Mutational analysis of a minibinder against a Capsella rubella F-box associated domain-containing protein

The target is an F-box associated domain-containing protein from Capsella rubella, possibly a single domain of it.

Target sequence: MEGVNSEKRNGKVRCSFGYDPLGEQFKVLRITWLRKGTQEWLGEYHVLTLGTGNLSWRKIQCRILHYPLEDNGICINGVLYYPARLSTGKHTMVCFDVRSEKFFIANID

Starting binder sequence: EISKKKISIIIKEFVEVILELPEEVDPKDLFKLIKQFLKQLKALGMYKKIIESATKLFEKDDDGDFDYDKLMKILKELLKLV

Structure prediction before any mutation:
């Protein structure tokens, strides 16, 4: 299903680079937005750990429905921050913990 | 501390990732990804001179004339660290 070349269909792909200073690991977060009908984008999330000698993307889950904006973000002290729009329409900063590979929202103000 | 051997593997694999990413990825995003990687390497204090050389290739880049030949030149510069 996701193996039907989602990267060349009607999806959009964004990649961001992160570094986990505690685990000393470099990771790439790949976010793919797949069109599901005319009204909804379904996000898929993959992570790749560099330096293992075996390139293998791992699919991960994110329970925060959001639309990444065009900014790849910045990685600070093991957390990757990038701007996104929530399903409510609110713009926020999504956080990705590079070590745990979990997403959360930065509650700014 | 990241060993020289491990960082060589990391750089080599990063180049492979850039070359394997889907066509739907905007080339400008590829360059941003490379810039993020170089910034992190610089922050760790590794290979400062070669990282500066690769960074200068971005500074001479005309954003209006982006192509894969420029990308390949930058990737080849990174591979000098391997």
């Amino acid at each position: 299903m996701e193996g039907v070349n989602s990267e060349k269909r009607n999806g959009k792909v964004r990649c961001s680079f992160g570094y986990d200073p505690l685990g000393e690991q470099f990771k790439v977060l790949r976010i793919t937005w797949l069109r599901k009908g005319t009204q909804e984008w379904l996000g898929e999330y993959h992570v790749l750990t560099l330096g293992t000698g075996n390139l293998s993307w791992r699919k991960i889950q994110c329970r925060i429905l959001h639309y990444p904006l065009e900014d790849n973000g910045i990685c600070i002290n093991g957390v990757l921050y990038y701007p996104a729009r929530l399903s409510t329409g609110k713009h926020t900063m999504v956080c990705f913990d590079v070590r745990s590979e979990k997403f959360f929202i930065a509650n700014i103000d | 501390e990241i060993s020289k051997k491990k960082i060589s593997i990391i750089i080599k694999e990063f180049v492979e990732v850039i070359l394997e990413l889907p066509e739907e990825v905007d080339p400008k995003d590829l360059f941003k990804l490379i810039k993020q990687f170089l910034k992190q390497l610089k922050a760790l204090g590794m290979y400062k001179k070669i990282i500066e050389s690769a960074t200068k290739l971005f500074e001479k880049d005309d954003d209006g004339d982006f192509d894969y030949d420029k990308l390949m030149k930058i990737l080849k510069e990174l591979l000098k660290l391997v």

All structures and outcomes described here are computed predictions, and none has been measured experimentally.

With Ile10Tyr + Lys32Glu, the binder is predicted to grip the target less well than the starting design, which remains the reference (the best design so far). In binder helix 1, Tyr10 keeps the isoleucine's packing against target Phe26 and Leu50, reaches Gly51 and hydrogen-bonds to the target Glu24 backbone. In helix 2, Glu32 adds a hydrogen bond to target Asn72. However, binder Ile2 loses target Tyr19 and Phe26, perhaps displaced by the bulky ring.

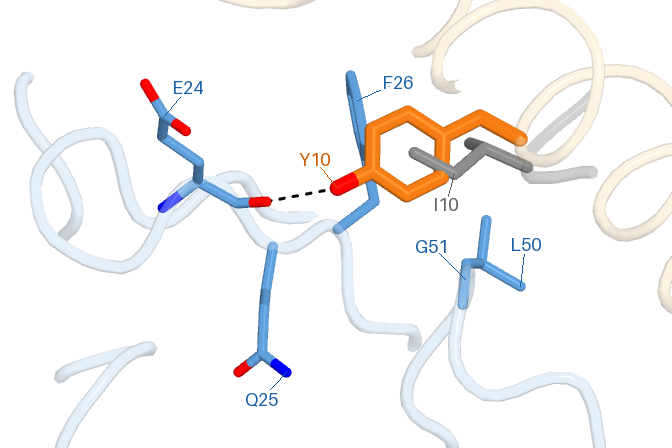
Ile10Tyr beside target Glu24, Phe26 and Leu50, with the old side chain in gray, the new one in orange and target residues in blue. In every panel, a dashed line is a polar contact in that particular model; the discussion ignores those that don't recur across predictions.

For the Glu1Asp + Glu13His + Glu20Phe variant, the modelled interface binds worse than the reference. Binder Glu13, in helix 1, hydrogen-bonds to the backbone of target loop residues Gly51, Gly53 and Asn54, whereas His13 bonds to Gly51 and Thr52. A carboxylate may suit this loop better because it can accept bonds from several backbone amides. Asp1 keeps its backbone bond to target Glu24, and Phe20 finds no stable partner.

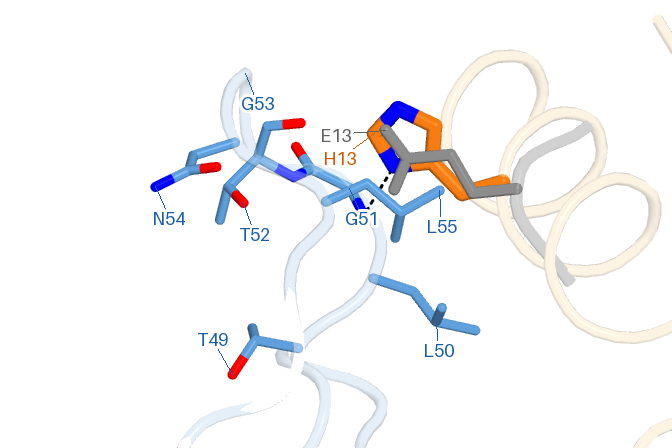
Glu13His beside the target stretch from Thr49 to Leu55.

Against the target, the Phe14Gly + Leu21Glu form is predicted to perform far worse than the reference, and no reliable complex emerges. Binder Phe14 in helix 1 originally rests on target Phe17 and Leu50, and loop residue Leu21 on target Cys15. Removing a ring and introducing a charge probably both undermine this nonpolar packing.

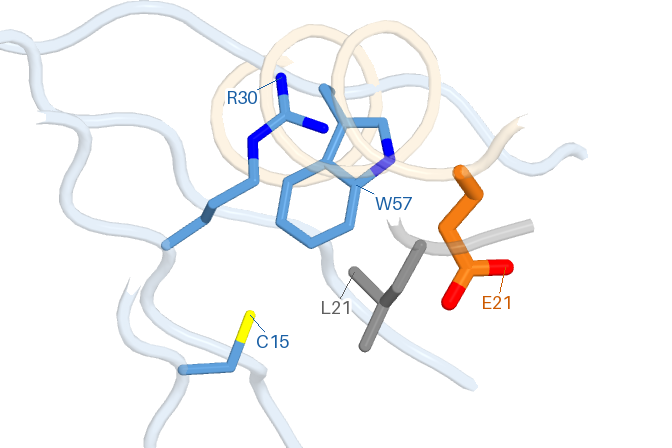
Leu21Glu, overlaid on the reference pose, with target Cys15, Arg30 and Trp57.

Glu13Gln + Leu33Trp + Gln40Glu gives a predicted loss of affinity. Gln13 bonds to the backbone of target Gly51 and Thr52, giving up Gly53 and Asn54. In helix 2, Leu33 lies across target Cys15, Ser16 and Phe17, but Trp33 retains only Cys15, albeit with a new backbone hydrogen bond. Glu40 loses target Tyr19. Any of these losses could contribute.

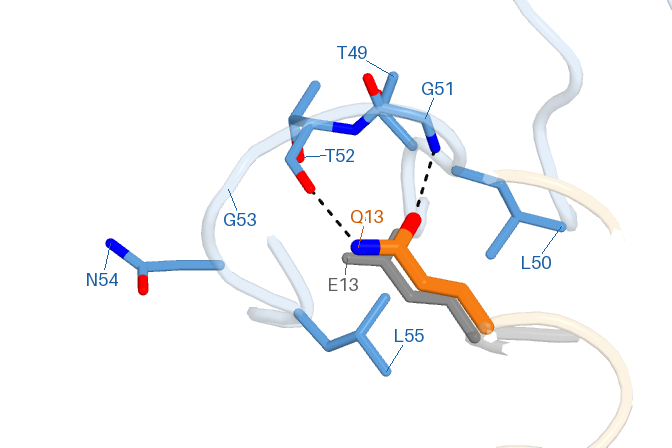
Glu13Gln with target Gly51, Thr52, Gly53 and neighbouring residues.

Ile2Thr + Gln40Phe + Leu41Met is likely a setback. Phe40 keeps the glutamine's contacts with target Phe17, Tyr19 and Phe26 and adds Cys75, while Met41 settles against Phe26. Yet Thr2, in the binder's N-terminal loop, loses the isoleucine's hold on target Tyr19, Glu24 and Phe26, and binder Phe37 leaves Phe26. These losses may outweigh the added packing.

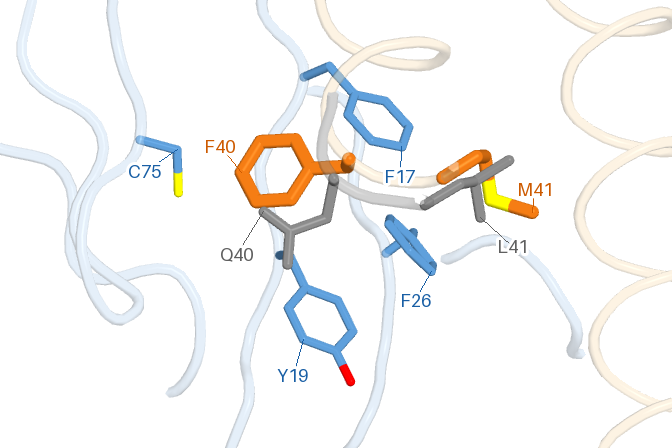
Gln40Phe and Leu41Met with target Phe17, Tyr19, Phe26 and Cys75.

With Ile10His + Leu21Glu + Gln40Asn, the predicted grip is much weaker, and the binder has no dependable placement. More polar residues replace those covering target Phe26, Leu50 and Cys15, and position 40 shortens beside the target's aromatic rings. Leu21Glu is again a suspect, although it is not isolated.

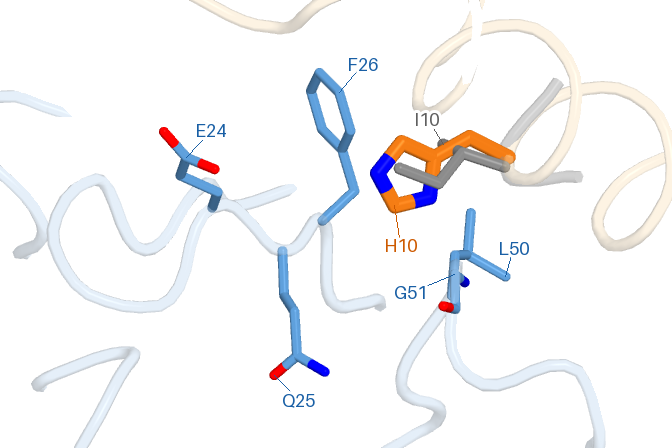
Ile10His with target Glu24, Phe26, Leu50 and Gly51.

For the Glu13Pro + Leu21Met + Glu24Gln variant, binding is expected to be far worse, and the model cannot settle on a pose. Proline cannot reproduce the glutamate's bonds to the target Gly51 loop and may distort helix 1. The milder changes at binder positions 21 and 24 affect residues that touch target Cys15 and Val13, respectively.

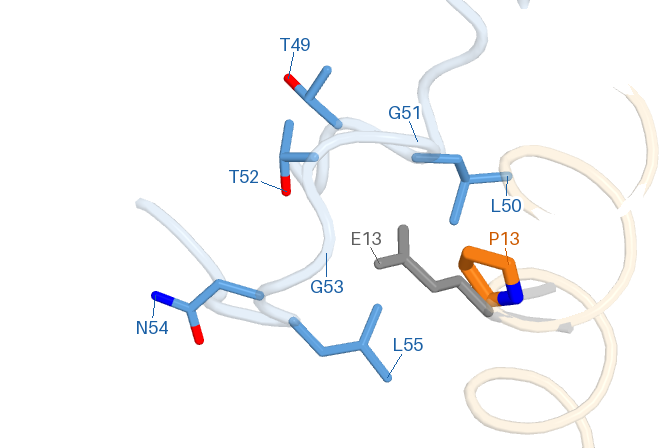
Glu13Pro, overlaid on the reference pose, with target Thr49 to Leu55.

The Glu1Ser + Lys32Gly form is predicted to outperform the reference and takes its place. Ser1 preserves the bond to target Glu24, which uses the binder backbone and needs no particular side chain. Gly32 only grazes target Asn72, against which the lysine packed. Removing a negative charge near target Glu24 may help, but the contacts themselves do not explain the gain.

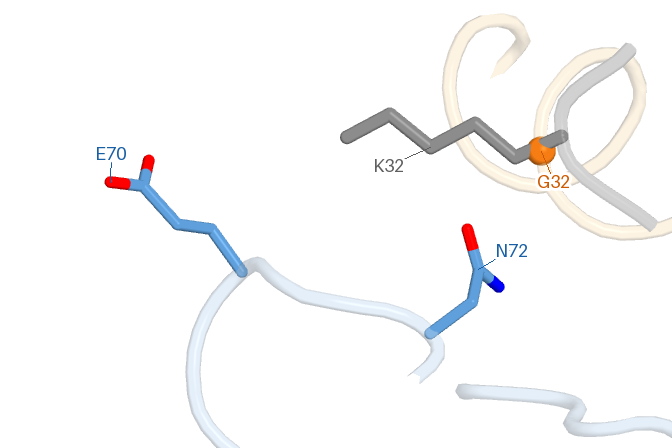
Lys32Gly with target Glu70 and Asn72.

Lys28Arg + Gly32Gln leaves predicted affinity about level, and the reference stands. Gln32 packs against and hydrogen-bonds to target Asn72, but binder Gln36 loses its bond to that residue's backbone, so one interaction may simply replace another. Arg28 loses the lysine's marginal contact with Asn72.

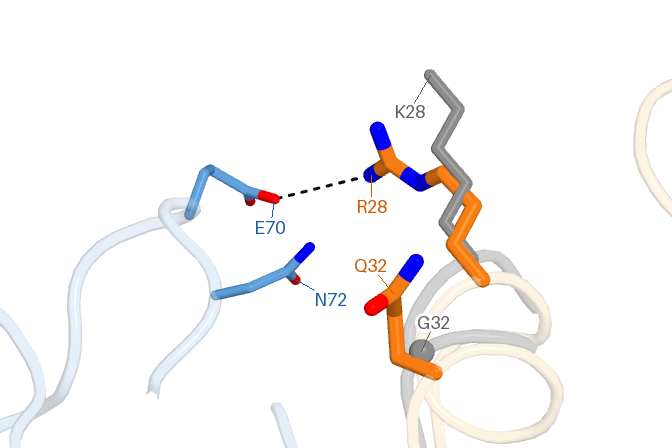
Gly32Gln and Lys28Arg with target Glu70 and Asn72.

Phe37His + Lys39His is likely a major setback. In helix 2, His37 keeps target Phe17 but loses Phe26, and His39 loses a faint contact with target Ile74. Helix 1 also suffers: binder Phe14 leaves target Leu50, and Val17 exchanges target Leu48 and Leu55 for Trp57. A polar ring at position 37 plausibly unsettles the hydrophobic centre of the interface.

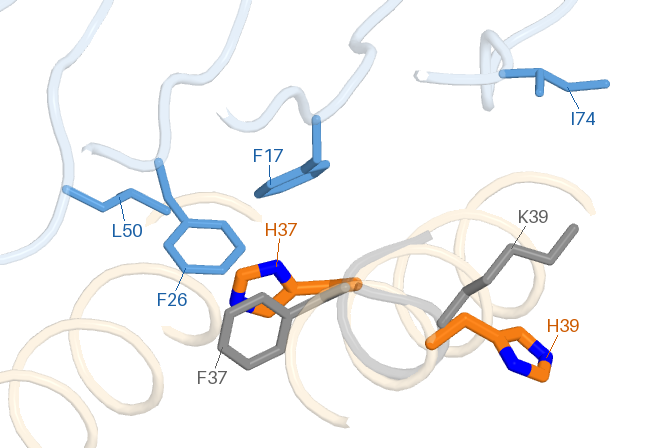
Phe37His and Lys39His with target Phe17, Phe26, Leu50 and Ile74.

With Ile2Asn + Glu16Arg + Gln36Thr, the modelled grip weakens greatly. Binder Gln36, in helix 2, hydrogen-bonds to the backbone of target Phe17, Asn72 and Gly73. Threonine, probably too short to span these sites, only packs against Phe17. Asn2 loses the isoleucine's contacts, while Arg16 touches target Leu55 as the glutamate does.

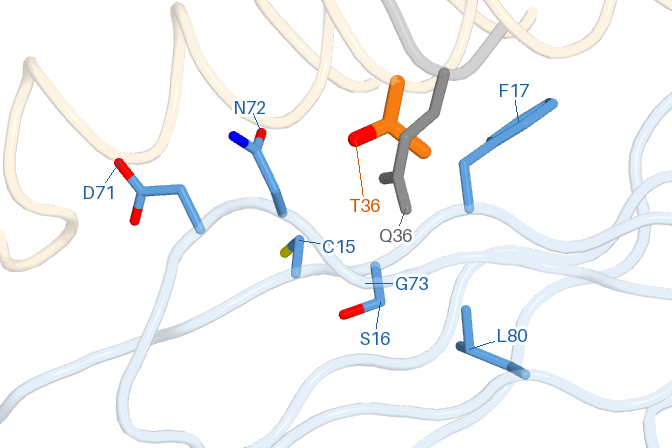
Gln36Thr with target Phe17, Asn72, Gly73 and surrounding residues.

For Glu20Gln + Lys28Met, the interface is predicted to bind much as before, and neither mutation is kept. Gln20 just brushes target Leu55, where the glutamate has no lasting contact, and Met28 drops a slight contact with target Asn72. Both positions appear peripheral in this pose.

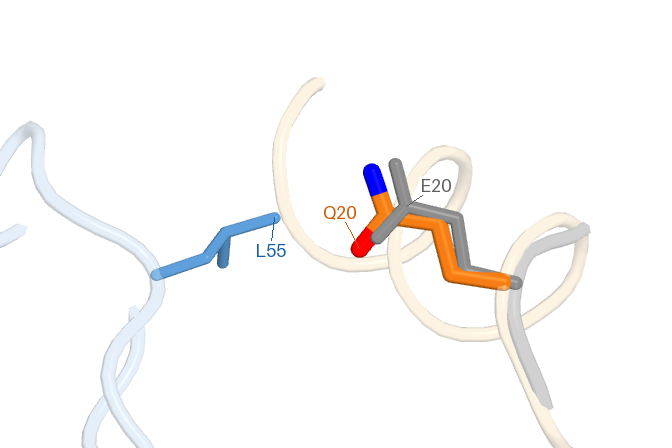
Glu20Gln with target Leu55.

The Phe14Tyr + Val25Leu form is expected to perform worse than the reference. Tyr14 keeps target Phe17 and Leu50 and adds Val28, and loop residue Leu25 still touches target Val13. Placing a hydroxyl among nonpolar residues may carry a cost, as may the loss of the bond from binder Gln36 to the target Asn72 backbone.

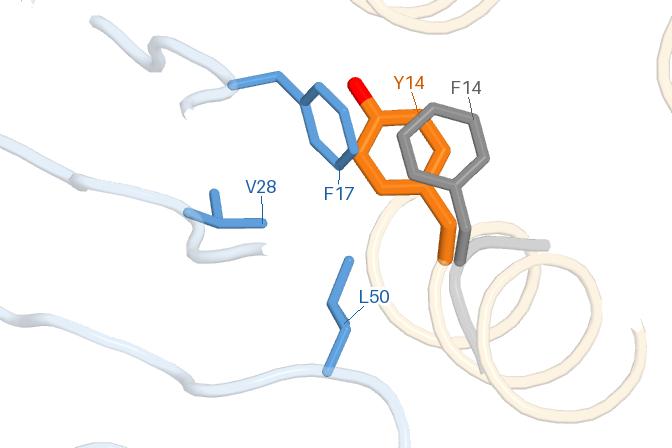
Phe14Tyr with target Phe17, Val28 and Leu50.

Ile9Gln + Asp29Asn brings a predicted gain in affinity and becomes the reference. In helix 2, Asn29 trades the aspartate's salt bridge with target Arg14 for packing and a hydrogen bond at the target Cys15 backbone, while its own backbone bonds to target Asn72. An amide can donate hydrogen bonds as well as accept them, which may suit this strand. Gln9 touches target Gly51 as isoleucine does, and binder Lys6 now bonds to the Gly51 backbone, so either mutation could be responsible.

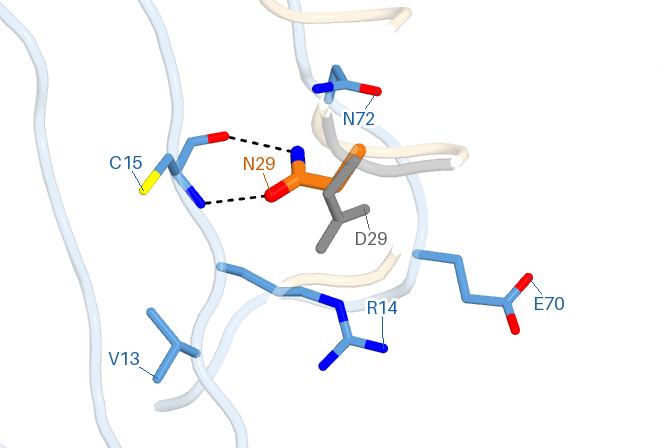
Asp29Asn with target Arg14, Cys15 and Asn72.

Ile2Asn + Gln9His + Glu13Ile is likely a severe setback, with no trustworthy pose. Isoleucine cannot make the side-chain bonds from binder Glu13 to the backbone of target Gly51, Thr52 and Gly53, which is a plausible cause. The other mutations alter residues that touch target Glu24 and Gly51.

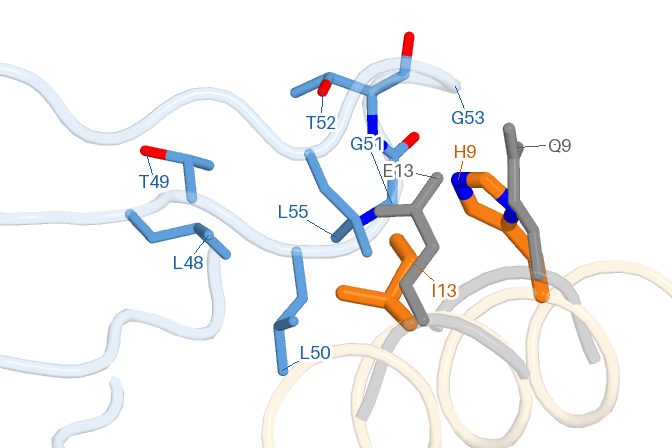
Glu13Ile and Gln9His, overlaid on the reference pose, with target Leu48 to Gly53 and Leu55.

With Phe14Leu + Val17Leu, the predicted grip is about the same, and the reference is unchanged. Leu14 maintains contact with target Leu50, while Leu17 moves from target Leu48 and Leu55 to Val28 and Trp57. This face of helix 1 seems able to repack when the replacements remain nonpolar.

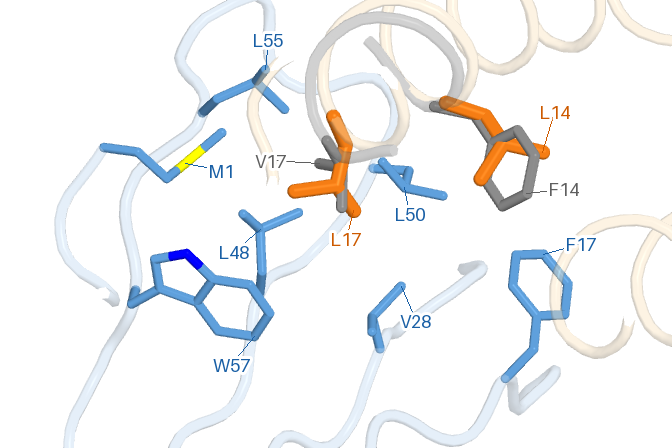
Val17Leu and Phe14Leu with target Val28, Leu48, Leu50, Leu55 and Trp57.

For Lys6Arg + Ile10Val + Lys39Asn, the interface is predicted to bind better, and this variant becomes the reference. Arg6, in helix 1, bonds to the backbone of target Glu24 in place of Gly51. The smaller Val10 still covers target Phe26 and Leu50, and position 39 remains out of steady contact. Binder Ile7 gains target Phe26 as binder Phe37 and Gln40 release it, while Leu33 reaches target Val28 and Gln36 bonds to target Ser16. The benefit may lie in this overall reseating.

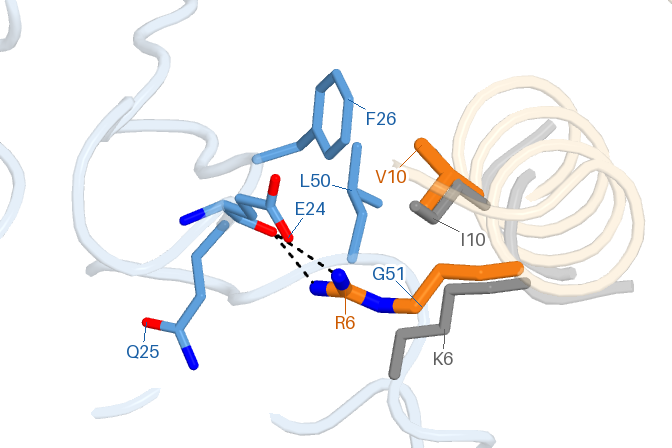
Ile10Val and Lys6Arg with target Glu24, Phe26, Leu50 and Gly51.

The Ile2Val + Glu16Lys + Thr55Ile form is predicted to perform on a par with the reference and is not adopted. Val2 keeps target Glu24 and Phe26 but loses Tyr19. Lys16 still touches target Leu55, suggesting that charge matters little here, and binder position 55 in helix 3 makes no stable target contact before or after.

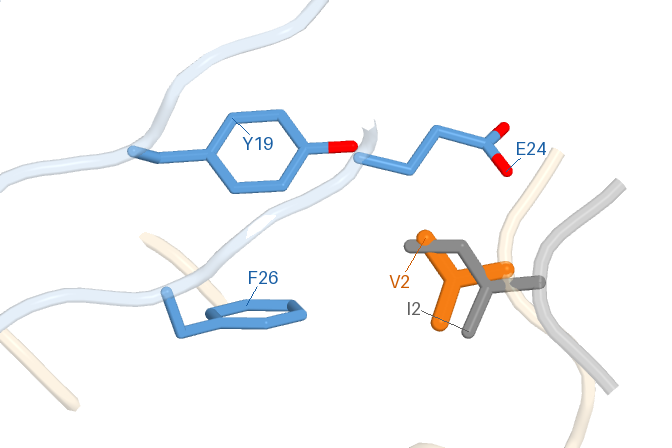
Ile2Val with target Tyr19, Glu24 and Phe26.

The best design overall carries Glu1Ser + Lys6Arg + Ile9Gln + Ile10Val + Asp29Asn + Lys32Gly + Lys39Asn. It is predicted to bind far better than the starting design, with a confidently modelled interface.

Final binder sequence: SISKKRISQVIKEFVEVILELPEEVDPKNLFGLIKQFLNQLKALGMYKKIIESATKLFEKDDDGDFDYDKLMKILKELLKLV

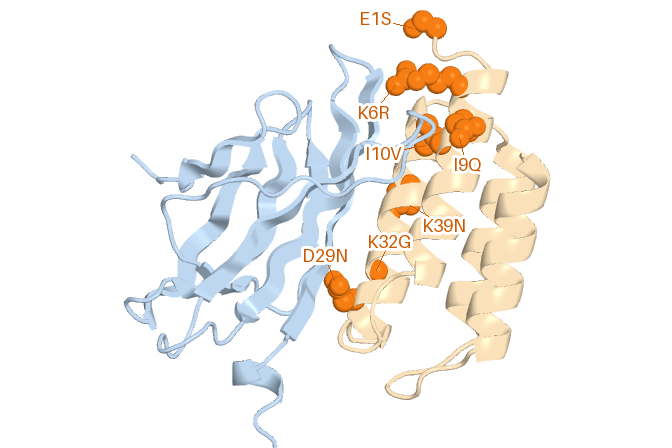
The final complex, with the target in pale blue, the binder in pale orange and side chains that differ from the start as orange spheres.

The predictions favor nonpolar cover for the target's strands and the adjoining Leu50 and Leu55. On the binder, this means isoleucine or valine at positions 2 and 10, phenylalanine or leucine at 14, valine or leucine at 17, leucine at 21, 33 and 44, and phenylalanine at 37. They also favor polar side chains that reach the target backbone: Glu13 for the Gly51 to Gly53 loop, Gln36 for Phe17, Asn72 and Gly73, Asn29 for Cys15 and Arg6 for Glu24. Binder Gln40 is best left against target Phe17 and Tyr19, whereas positions 16, 20 and 28 appear more tolerant.

Because the mutations occur in combination, individual assignments are inferences. With that caveat, the predictions argue against replacing binder Glu13, shortening Gln36, placing large rings at 10 or 33, or introducing polar groups at 2, 14, 21 or 37. An added contact is not enough when established ones are lost nearby.